The surface this nanobody covers is a largely helical patch on a Fido domain-containing protein from Lacticaseibacillus, where nonpolar side chains lie alongside small polar and charged ones. The variants below form a ranked series, each compared with the parent sequence, meaning the best design up to that step. All structures and outcomes reflect a computational prediction of the interface, and none has been measured experimentally.

Target sequence: MKYLSQSELITINVCLQQEANQRASIRDAKALDYIVRSAHQDVFGQQLYANATDLAIFYFVKLIKKHVFNDGNKRTAYLSFLDCLALNHITFKPDSAQRRQLAELAIHVARVDGEPQSLWNEVKAIVQEMLIK

Starting nanobody sequence: QVQLQESGGGLVQPGGSLRLSCAASGFTSSVLLSYWVRQAPEKGLEWVSTIFYIEDITYYKDSVKGRFTVSRDNAKNTLYLQMNSLKPEDAAQYYCATILRGSGGAPEYRGQGTQVTVSS

The predicted pose of the binder on its target:
């Protein structure tokens, strides 16, 4: 299974700034390091990152929840989710309705207190339904 | 060795169209994104458009939205910028840039540029 590097996450965020030479404004470098390292490790329930879909959901939720960058965290999470799927040979081309659903899901993730298991289950169910179609 | 070569620039009248191409070779890994920047005399670099190769998600500078379209042809390793309704302020040297996916970094490569001139 292929993982996103720290440099790729930073690059995605920088290029969302839509300026030629803008540098990423990292709010929490320790959180970024945590996300990059913990994607590789089985630290909690061993099935959380068992496949590429679970890994992509990990990037989506953690990038939002940890608030790694000063700006663009939801958009970075969205692009990182898609990139993780593509990197692991899962073809997913969201239509306009699915893009809206994912944007609403990102807002929902940001608003929920903490990371309860019900949030992870909800995100997984929504994503799995999109990938089946 | 990674090489990017822009082409398709030239002289055009206001309201005219040009299609820029950026032919790529020598990639050592998959592409994360490509973008177009431009530079007019006595000005700094100005970002124009970005395409993320993940689902061809595109972004444009406000002043070119609706007039410019960035696209790519994966089979030809070629990036395009279709420029319609050209204005004198669009005259510049246009450069493509490509960022590759890398385990230790995201290396960036940039071409030599192609000149767009808009005469009135």
């Amino acid at each position: 299974m292929k993982y996103l590097s720290q440099s790729e996450l930073i690059t995605i965020n920088v290029c969302l700034q839509q300026e030629a030479n803008q540098r990423a404004s990292i709010r929490d470098a320790k959180a970024l390091d945590y996300i990059v390292r913990s994607a590789h490790q089985d630290v909690f329930g061993q099935q959380l990152y068992a496949n590429a879909t679970d890994l992509a959901i990990f990037y989506f939720v953690k990038l939002i929840k940890k608030h790694v960058f000063n700006d663009g965290n939801k958009r970075t999470a969205y692009l990182s989710f898609l990139d993780c799927l593509a990197l692991n040979h899962i073809t997913f081309k969201p239509d306009s309705a699915q893009r809206r659903q994912l944007a609403e899901l990102a807002i929902h993730v940001a608003r929920v207190d903490g990371e309860p298991q019900s949030l992870w289950n909800e995100v997984k169910a929504i994503v799995q339904e999109m990938l089946i179609k | 060795q990674v090489q990017l070569q822009e082409s398709g620039g030239g002289l055009v009248q206001p309201g005219g169209s040009l299609r820029l191409s950026c032919a790529a070779s020598g990639f050592t890994s998959s592409v994360l994104l490509s973008y177009w920047v431009r530079q007019a005399p006595e000005k700094g670099l100005e970002w124009v458009s970005t395409i993320f190769y993940i689902e061809d998600i595109t972004y444009y500078k406000d002043s070119v939205k609706g007039r410019f379209t960035v696209s790519r042809d994966n089979a030809k390793n070629t990036l395009y910028l279709q420029m319609n309704s050209l204005k004198p302020e669009d005259a510049a040297q246009y450069y493509c840039a490509t960022i590759l996916r890398g385990s230790g970094g995201a290396p960036e490569y940039r071409g030599q540029g192609t000149q767009v001139t808009v005469s009135s």

In the starting model, the binder's CDR1 lies against target Thr11, Ile12 and Cys15, while CDR2 extends from that helix across target Leu79, Leu82 and Asp83 to Lys93. CDR3 meets target Glu8, Thr11 and Asp83, and the binder's framework Trp47 rests on target Gln18 and Glu19. All substitutions are in the binder.

Step 1, F52V in CDR2, is expected to reduce affinity. The binder's Phe52 sits among target Ile12, Cys15, Leu16 and Leu79, and with valine the nanobody cannot be placed reliably. Valine is also hydrophobic, but is probably too short to cover this nonpolar cluster as the ring does.

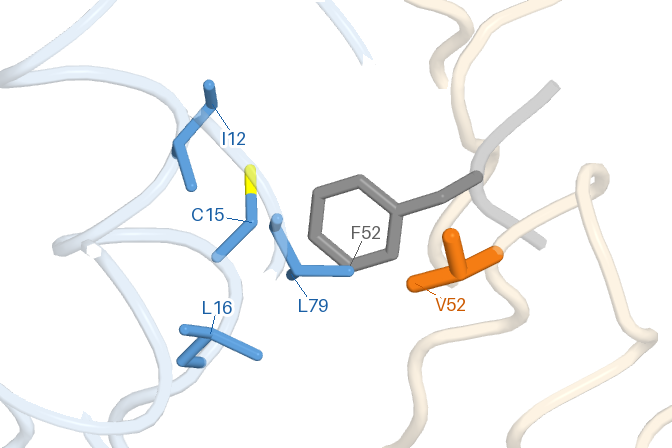
F52V beside target Ile12, Cys15, Leu16 and Leu79, with the old side chain gray, the new one orange and target residues blue. The close-ups each come from a single predicted structure, whose polar contacts are dashed; the text counts only contacts that most of the models share.

Step 2 combines I99L and S103P in CDR3, and the variant ranks lower. In the parent sequence, Ile99 touches target Thr11, while Ser103 has no consistent partner. The variant's binding mode is uncertain. Altered branching at position 99 or a proline constraint on the loop could be responsible, but the two cannot be separated.

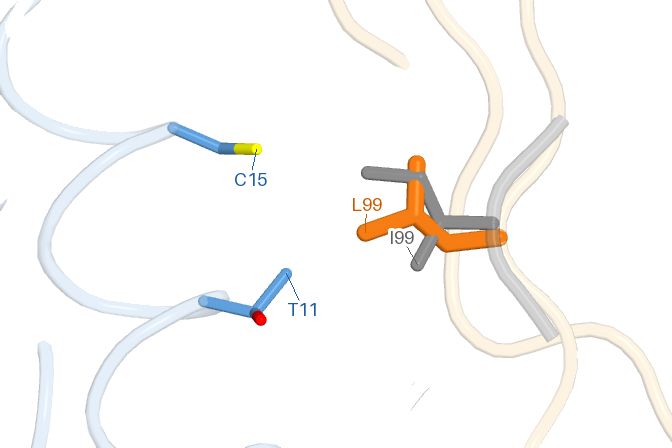
I99L beside target Thr11 and Cys15.

In step 3, E55A in CDR2 gives a predicted loss. The binder's Glu55 lies against target Lys93, although no salt bridge is modelled. Alanine removes the charge and most of the side chain, and the prediction no longer settles on a clear arrangement, leaving the cause open.

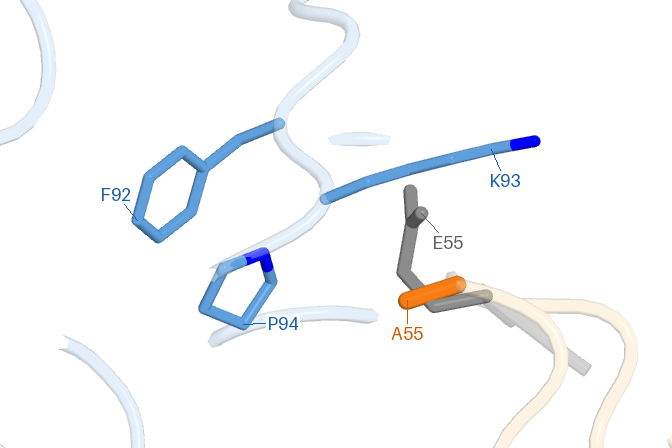
E55A beside target Phe92, Lys93 and Pro94.

Step 4, L32F in CDR1, is expected to enhance affinity and is carried forward. The binder's Leu32 contacts target Thr11 and Ile12; phenylalanine keeps both and also reaches Glu8. The broader ring plausibly covers more of the helix face, including the aliphatic part of the glutamate. The gain comes even though binder Leu33, Phe52 and Ile99 lose their respective contacts with target Cys15, Leu16 and Thr11.

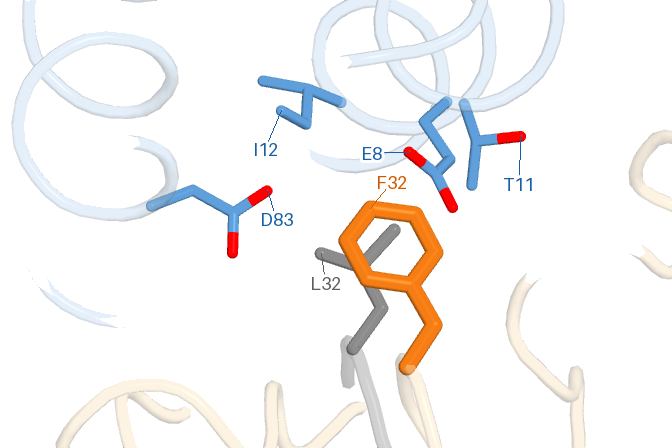
L32F beside target Glu8, Thr11, Ile12 and Asp83.

With I57V in CDR2, step 5 underperforms in silico. Isoleucine and valine both rest on target Leu79, so the contacts do not explain the difference, though the smaller side chain may bury less nonpolar surface.

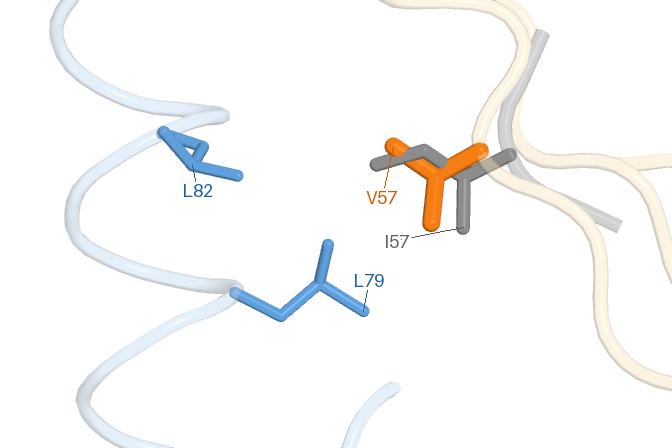
I57V beside target Leu79 and Leu82.

Step 6 pairs T50F with I54K in CDR2, and predicted affinity falls sharply. The binder's Thr50 only grazes target Cys15 and Gln18, whereas phenylalanine engages Cys15, Leu16 and Leu79. The binder's Ile54 lies on target Asp83 and Ala86, but lysine finds no stable partner despite the nearby acid. The nanobody shifts: its Ile57 gains target Leu82, while its Trp47, Phe52 and Glu55 lose target Glu19, Cys15 and Lys93, respectively. Added bulk, lost nonpolar packing or both may be at fault.

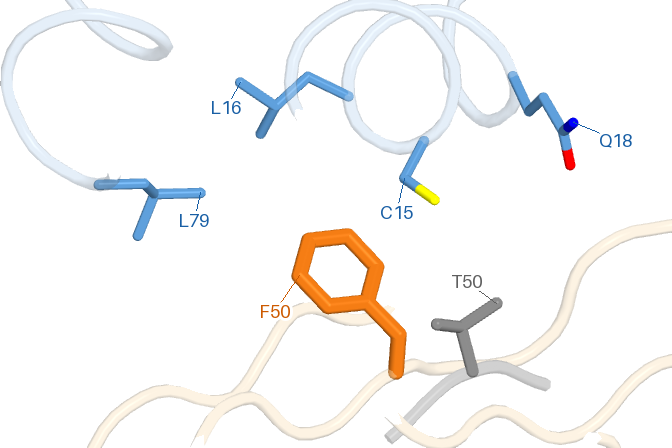
T50F beside target Cys15, Leu16, Gln18 and Leu79.

Step 7, E55G in CDR2, leaves predicted affinity about unchanged, and the parent sequence keeps Glu55. Glycine gives up the contact with target Lys93, which therefore appears dispensable. The loss with alanine must then have another cause, perhaps a loop conformation that flexible glycine accommodates more easily.

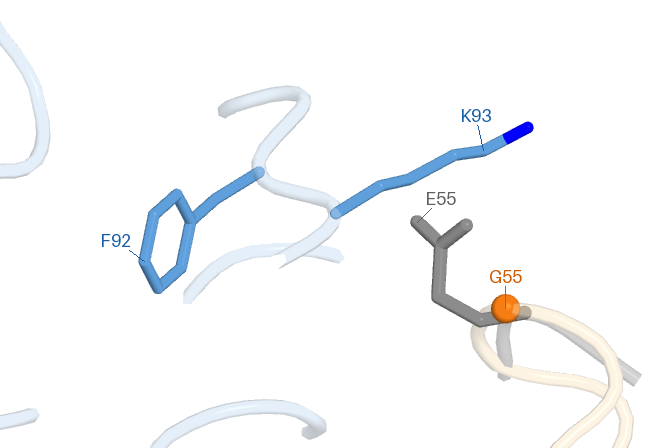
E55G beside target Phe92 and Lys93.

In step 8, R101T in CDR3 brings a large predicted loss. The binder's Arg101 forms salt bridges with target Glu8 and Asp83 and leans on Leu87. Threonine has neither the charge nor the length to link these acids, which likely explains why no dependable complex emerges.

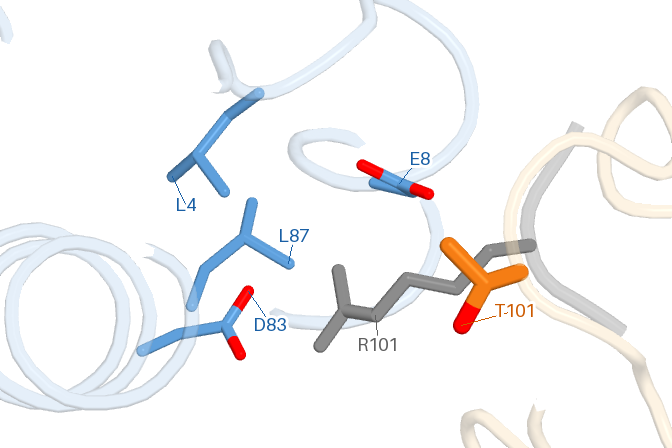
R101T, laid onto the earlier design's pose, beside target Leu4, Glu8, Asp83 and Leu87.

Step 9 introduces F32Q in CDR1 and ranks far lower. The ring covering target Glu8, Thr11 and Ile12 gives way to a flexible polar amide, and the nanobody's placement becomes uncertain. Since both leucine and phenylalanine pack here, the site appears to prefer a nonpolar side chain.

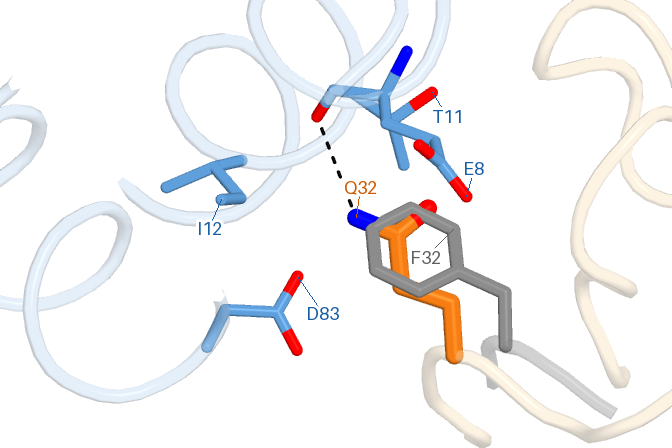
F32Q beside target Glu8, Thr11, Ile12 and Asp83.

Step 10, R101H in CDR3, is expected to reduce affinity greatly. No well-defined interface replaces the one in which arginine joins target Glu8 and Asp83. Histidine can donate hydrogen bonds, but it is shorter and mostly uncharged at neutral pH, so it probably cannot satisfy both carboxylates.

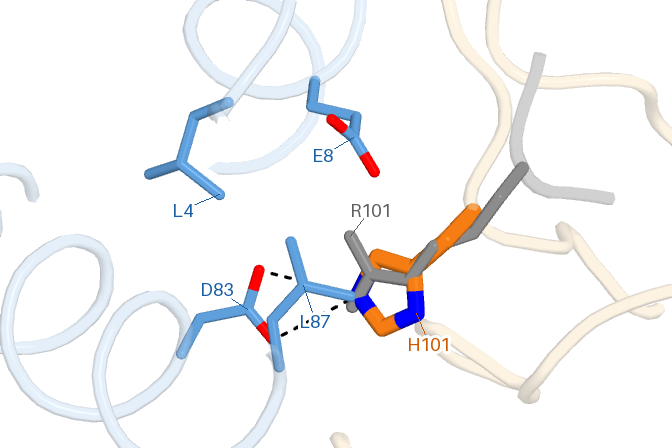
R101H beside target Leu4, Glu8, Asp83 and Leu87.

At step 11, R101G in CDR3 underperforms by a wide margin in silico. Glycine leaves no side chain to meet target Glu8, Asp83 or Leu87, and the docking is again unresolved. Taken together, the replacements at this position suggest a need for arginine's combination of reach and positive charge.

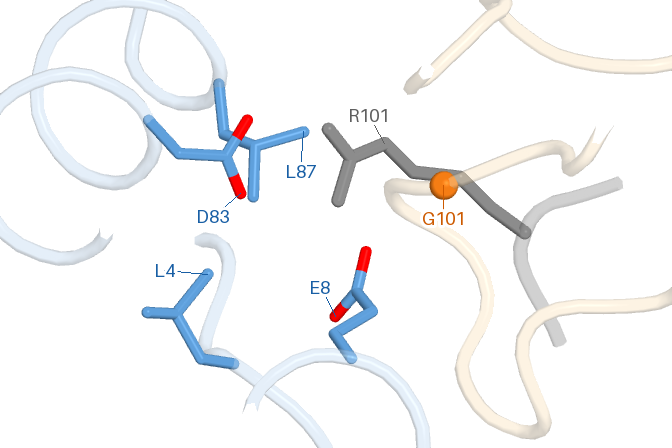
R101G beside target Leu4, Glu8, Asp83 and Leu87.

Step 12 makes the CDR3 substitution A106L, and predicted affinity rises, so Leu106 enters the parent sequence. Ala106, which touches target Thr11 in the starting model, has no persistent contact by this stage, whereas leucine reaches target Ser7 and Glu8. The backbone of binder Gly104 also gains a hydrogen bond to target Ser7, and binder Leu33 and Ile57 pick up target Cys15 and Leu82, respectively. The longer side chain may help seat the loop against the helix.

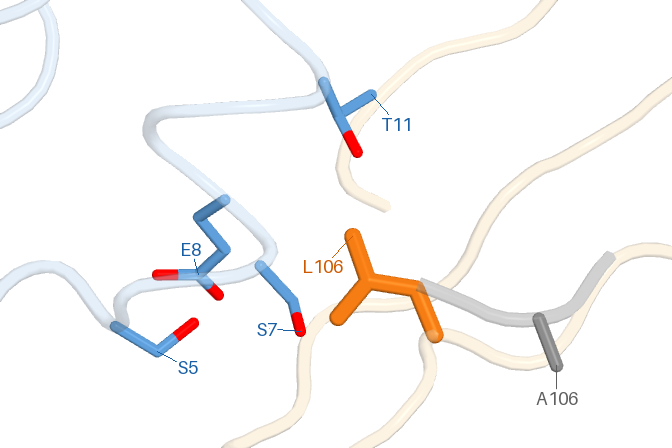
A106L beside target Ser5, Ser7, Glu8 and Thr11.

In step 13, F32R in CDR1 ranks far lower than the parent sequence. Phenylalanine lies over target Glu8, Thr11 and Ile12, while the arginine variant yields no trustworthy orientation. Nearby acids might seem to invite a positive charge, but, as with glutamine, losing nonpolar coverage appears to matter more.

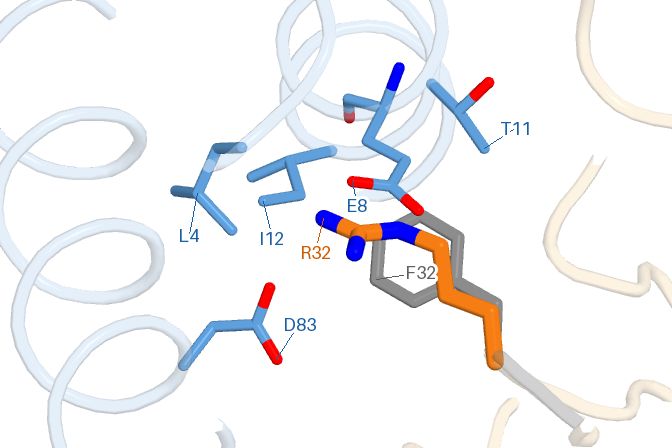
F32R, laid onto the earlier design's pose, beside target Leu4, Glu8, Thr11, Ile12 and Asp83.

Step 14, L106V in CDR3, produces a large predicted loss. Where leucine sits against target Ser7 and Glu8, valine merely brushes Ser7 and Thr11. The backbone hydrogen bonds from binder Gly102 to target Ser5 and from binder Gly104 to target Ser7 also disappear. Like alanine, valine is probably too short to support the loop, so hydrophobicity alone seems insufficient.

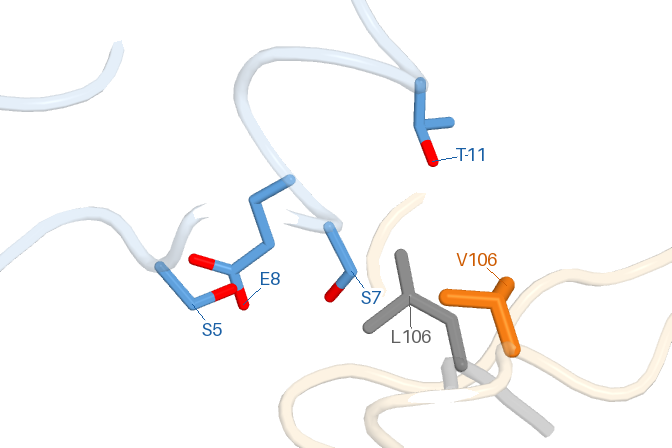
L106V beside target Ser5, Ser7, Glu8 and Thr11.

With G104A in CDR3, step 15 ranks about level with the parent sequence, which is retained. Glycine's backbone hydrogen bond to target Ser7 is reduced to a marginal contact with alanine, suggesting that this bond contributes little on its own.

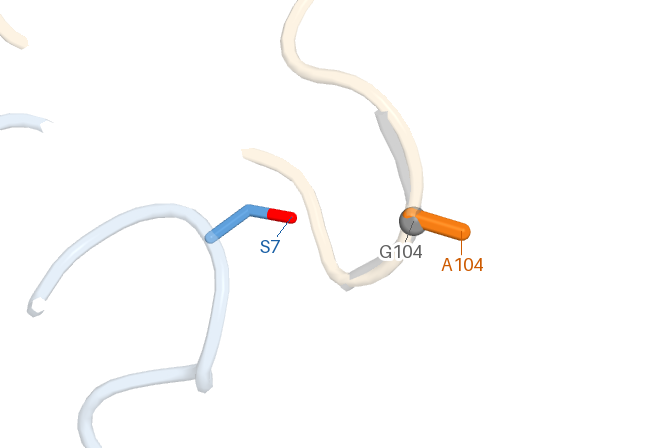
G104A beside target Ser7.

Step 16 introduces G102D in CDR3, and predicted affinity falls. The backbone of binder Gly102 hydrogen-bonds to target Ser5 and Glu8. Aspartate holds no lasting contact, and the bond between binder Gly104 and target Ser7 is lost too. A carboxylate may be repelled by target Glu8, or the loop may need glycine's flexibility to approach so closely.

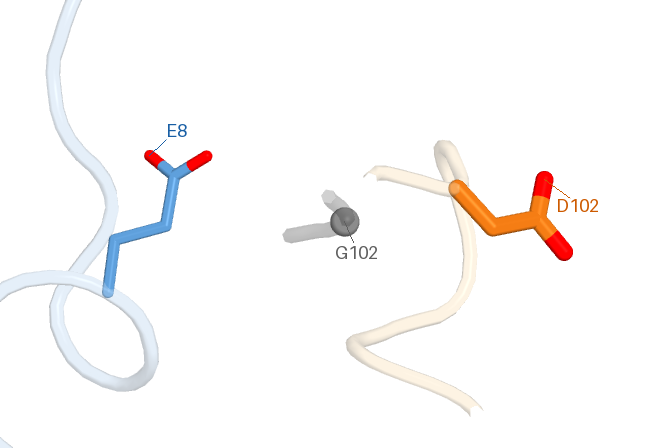
G102D beside target Glu8.

Step 17 combines Y59M in CDR2 with G105L in CDR3 for a predicted gain, and both are kept. The binder's Tyr59 contacts target Leu16, Glu19 and Leu79, while methionine contacts Cys15, Leu16 and Glu19. Binder position 105 only skims target Ser7 before and after. The backbone of binder Tyr60 gains a hydrogen bond to target Glu19, while binder Leu33 and Phe52 lose target Cys15 and Leu79, respectively. Flexible methionine may fit the helix more closely, but neither substitution is tested alone, so the credit cannot be assigned.

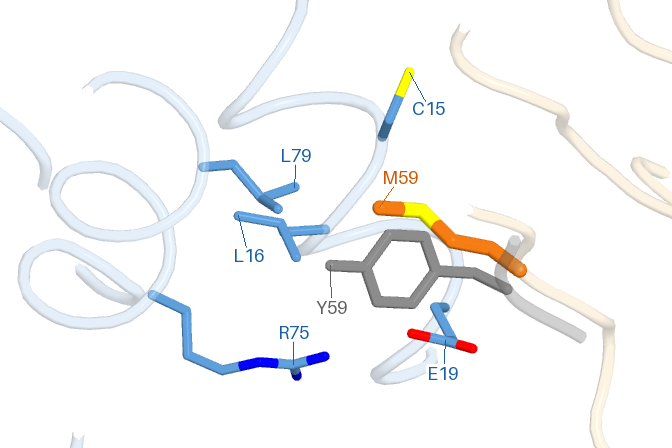
Y59M beside target Cys15, Leu16, Glu19, Arg75 and Leu79.

The best design of the series carries L32F, Y59M, G105L and A106L. It ranks far higher than the starting nanobody, and its interface is predicted with confidence.

Final nanobody sequence: QVQLQESGGGLVQPGGSLRLSCAASGFTSSVFLSYWVRQAPEKGLEWVSTIFYIEDITMYKDSVKGRFTVSRDNAKNTLYLQMNSLKPEDAAQYYCATILRGSGLLPEYRGQGTQVTVSS

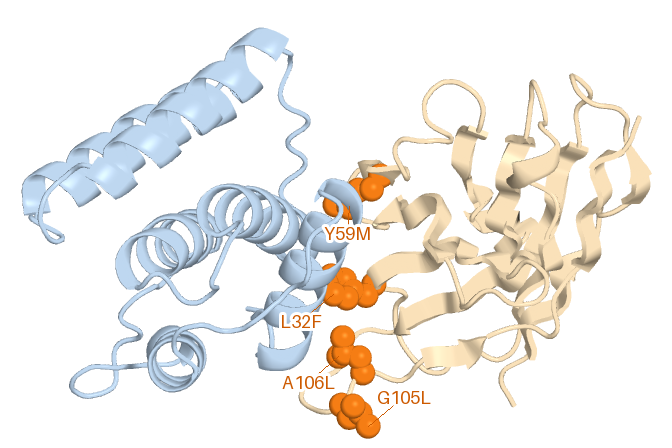
The whole final complex, with the target pale blue, the binder pale orange and side chains that differ from the start as orange spheres.

Against this target, the predictions favor a binder that combines nonpolar packing with a long, positively charged side chain, Arg101, spanning target Glu8 and Asp83. Aromatic rings at binder positions 32 and 52 cover the helix around target Thr11, Ile12 and Cys15, while isoleucines at binder positions 54 and 57 meet target Asp83, Ala86 and Leu79. In CDR3, the models prefer leucine's reach at 106 and glycine at 102, whose backbone bonds to target Ser5 and Glu8. Around target Glu19, the binder's Trp47 and Met59 supply packing, Tyr60 a backbone hydrogen bond and Lys65 a salt bridge, although their individual contributions are untested.

The predictions disfavor polar or charged residues at binder position 32, shorter side chains at 52, 57, 101 and 106, and aspartate at 102, as well as the pairs T50F with I54K and I99L with S103P. They tolerate alanine at 104 and glycine, though not alanine, at 55, which suggests that some modelled contacts can be given up at little cost.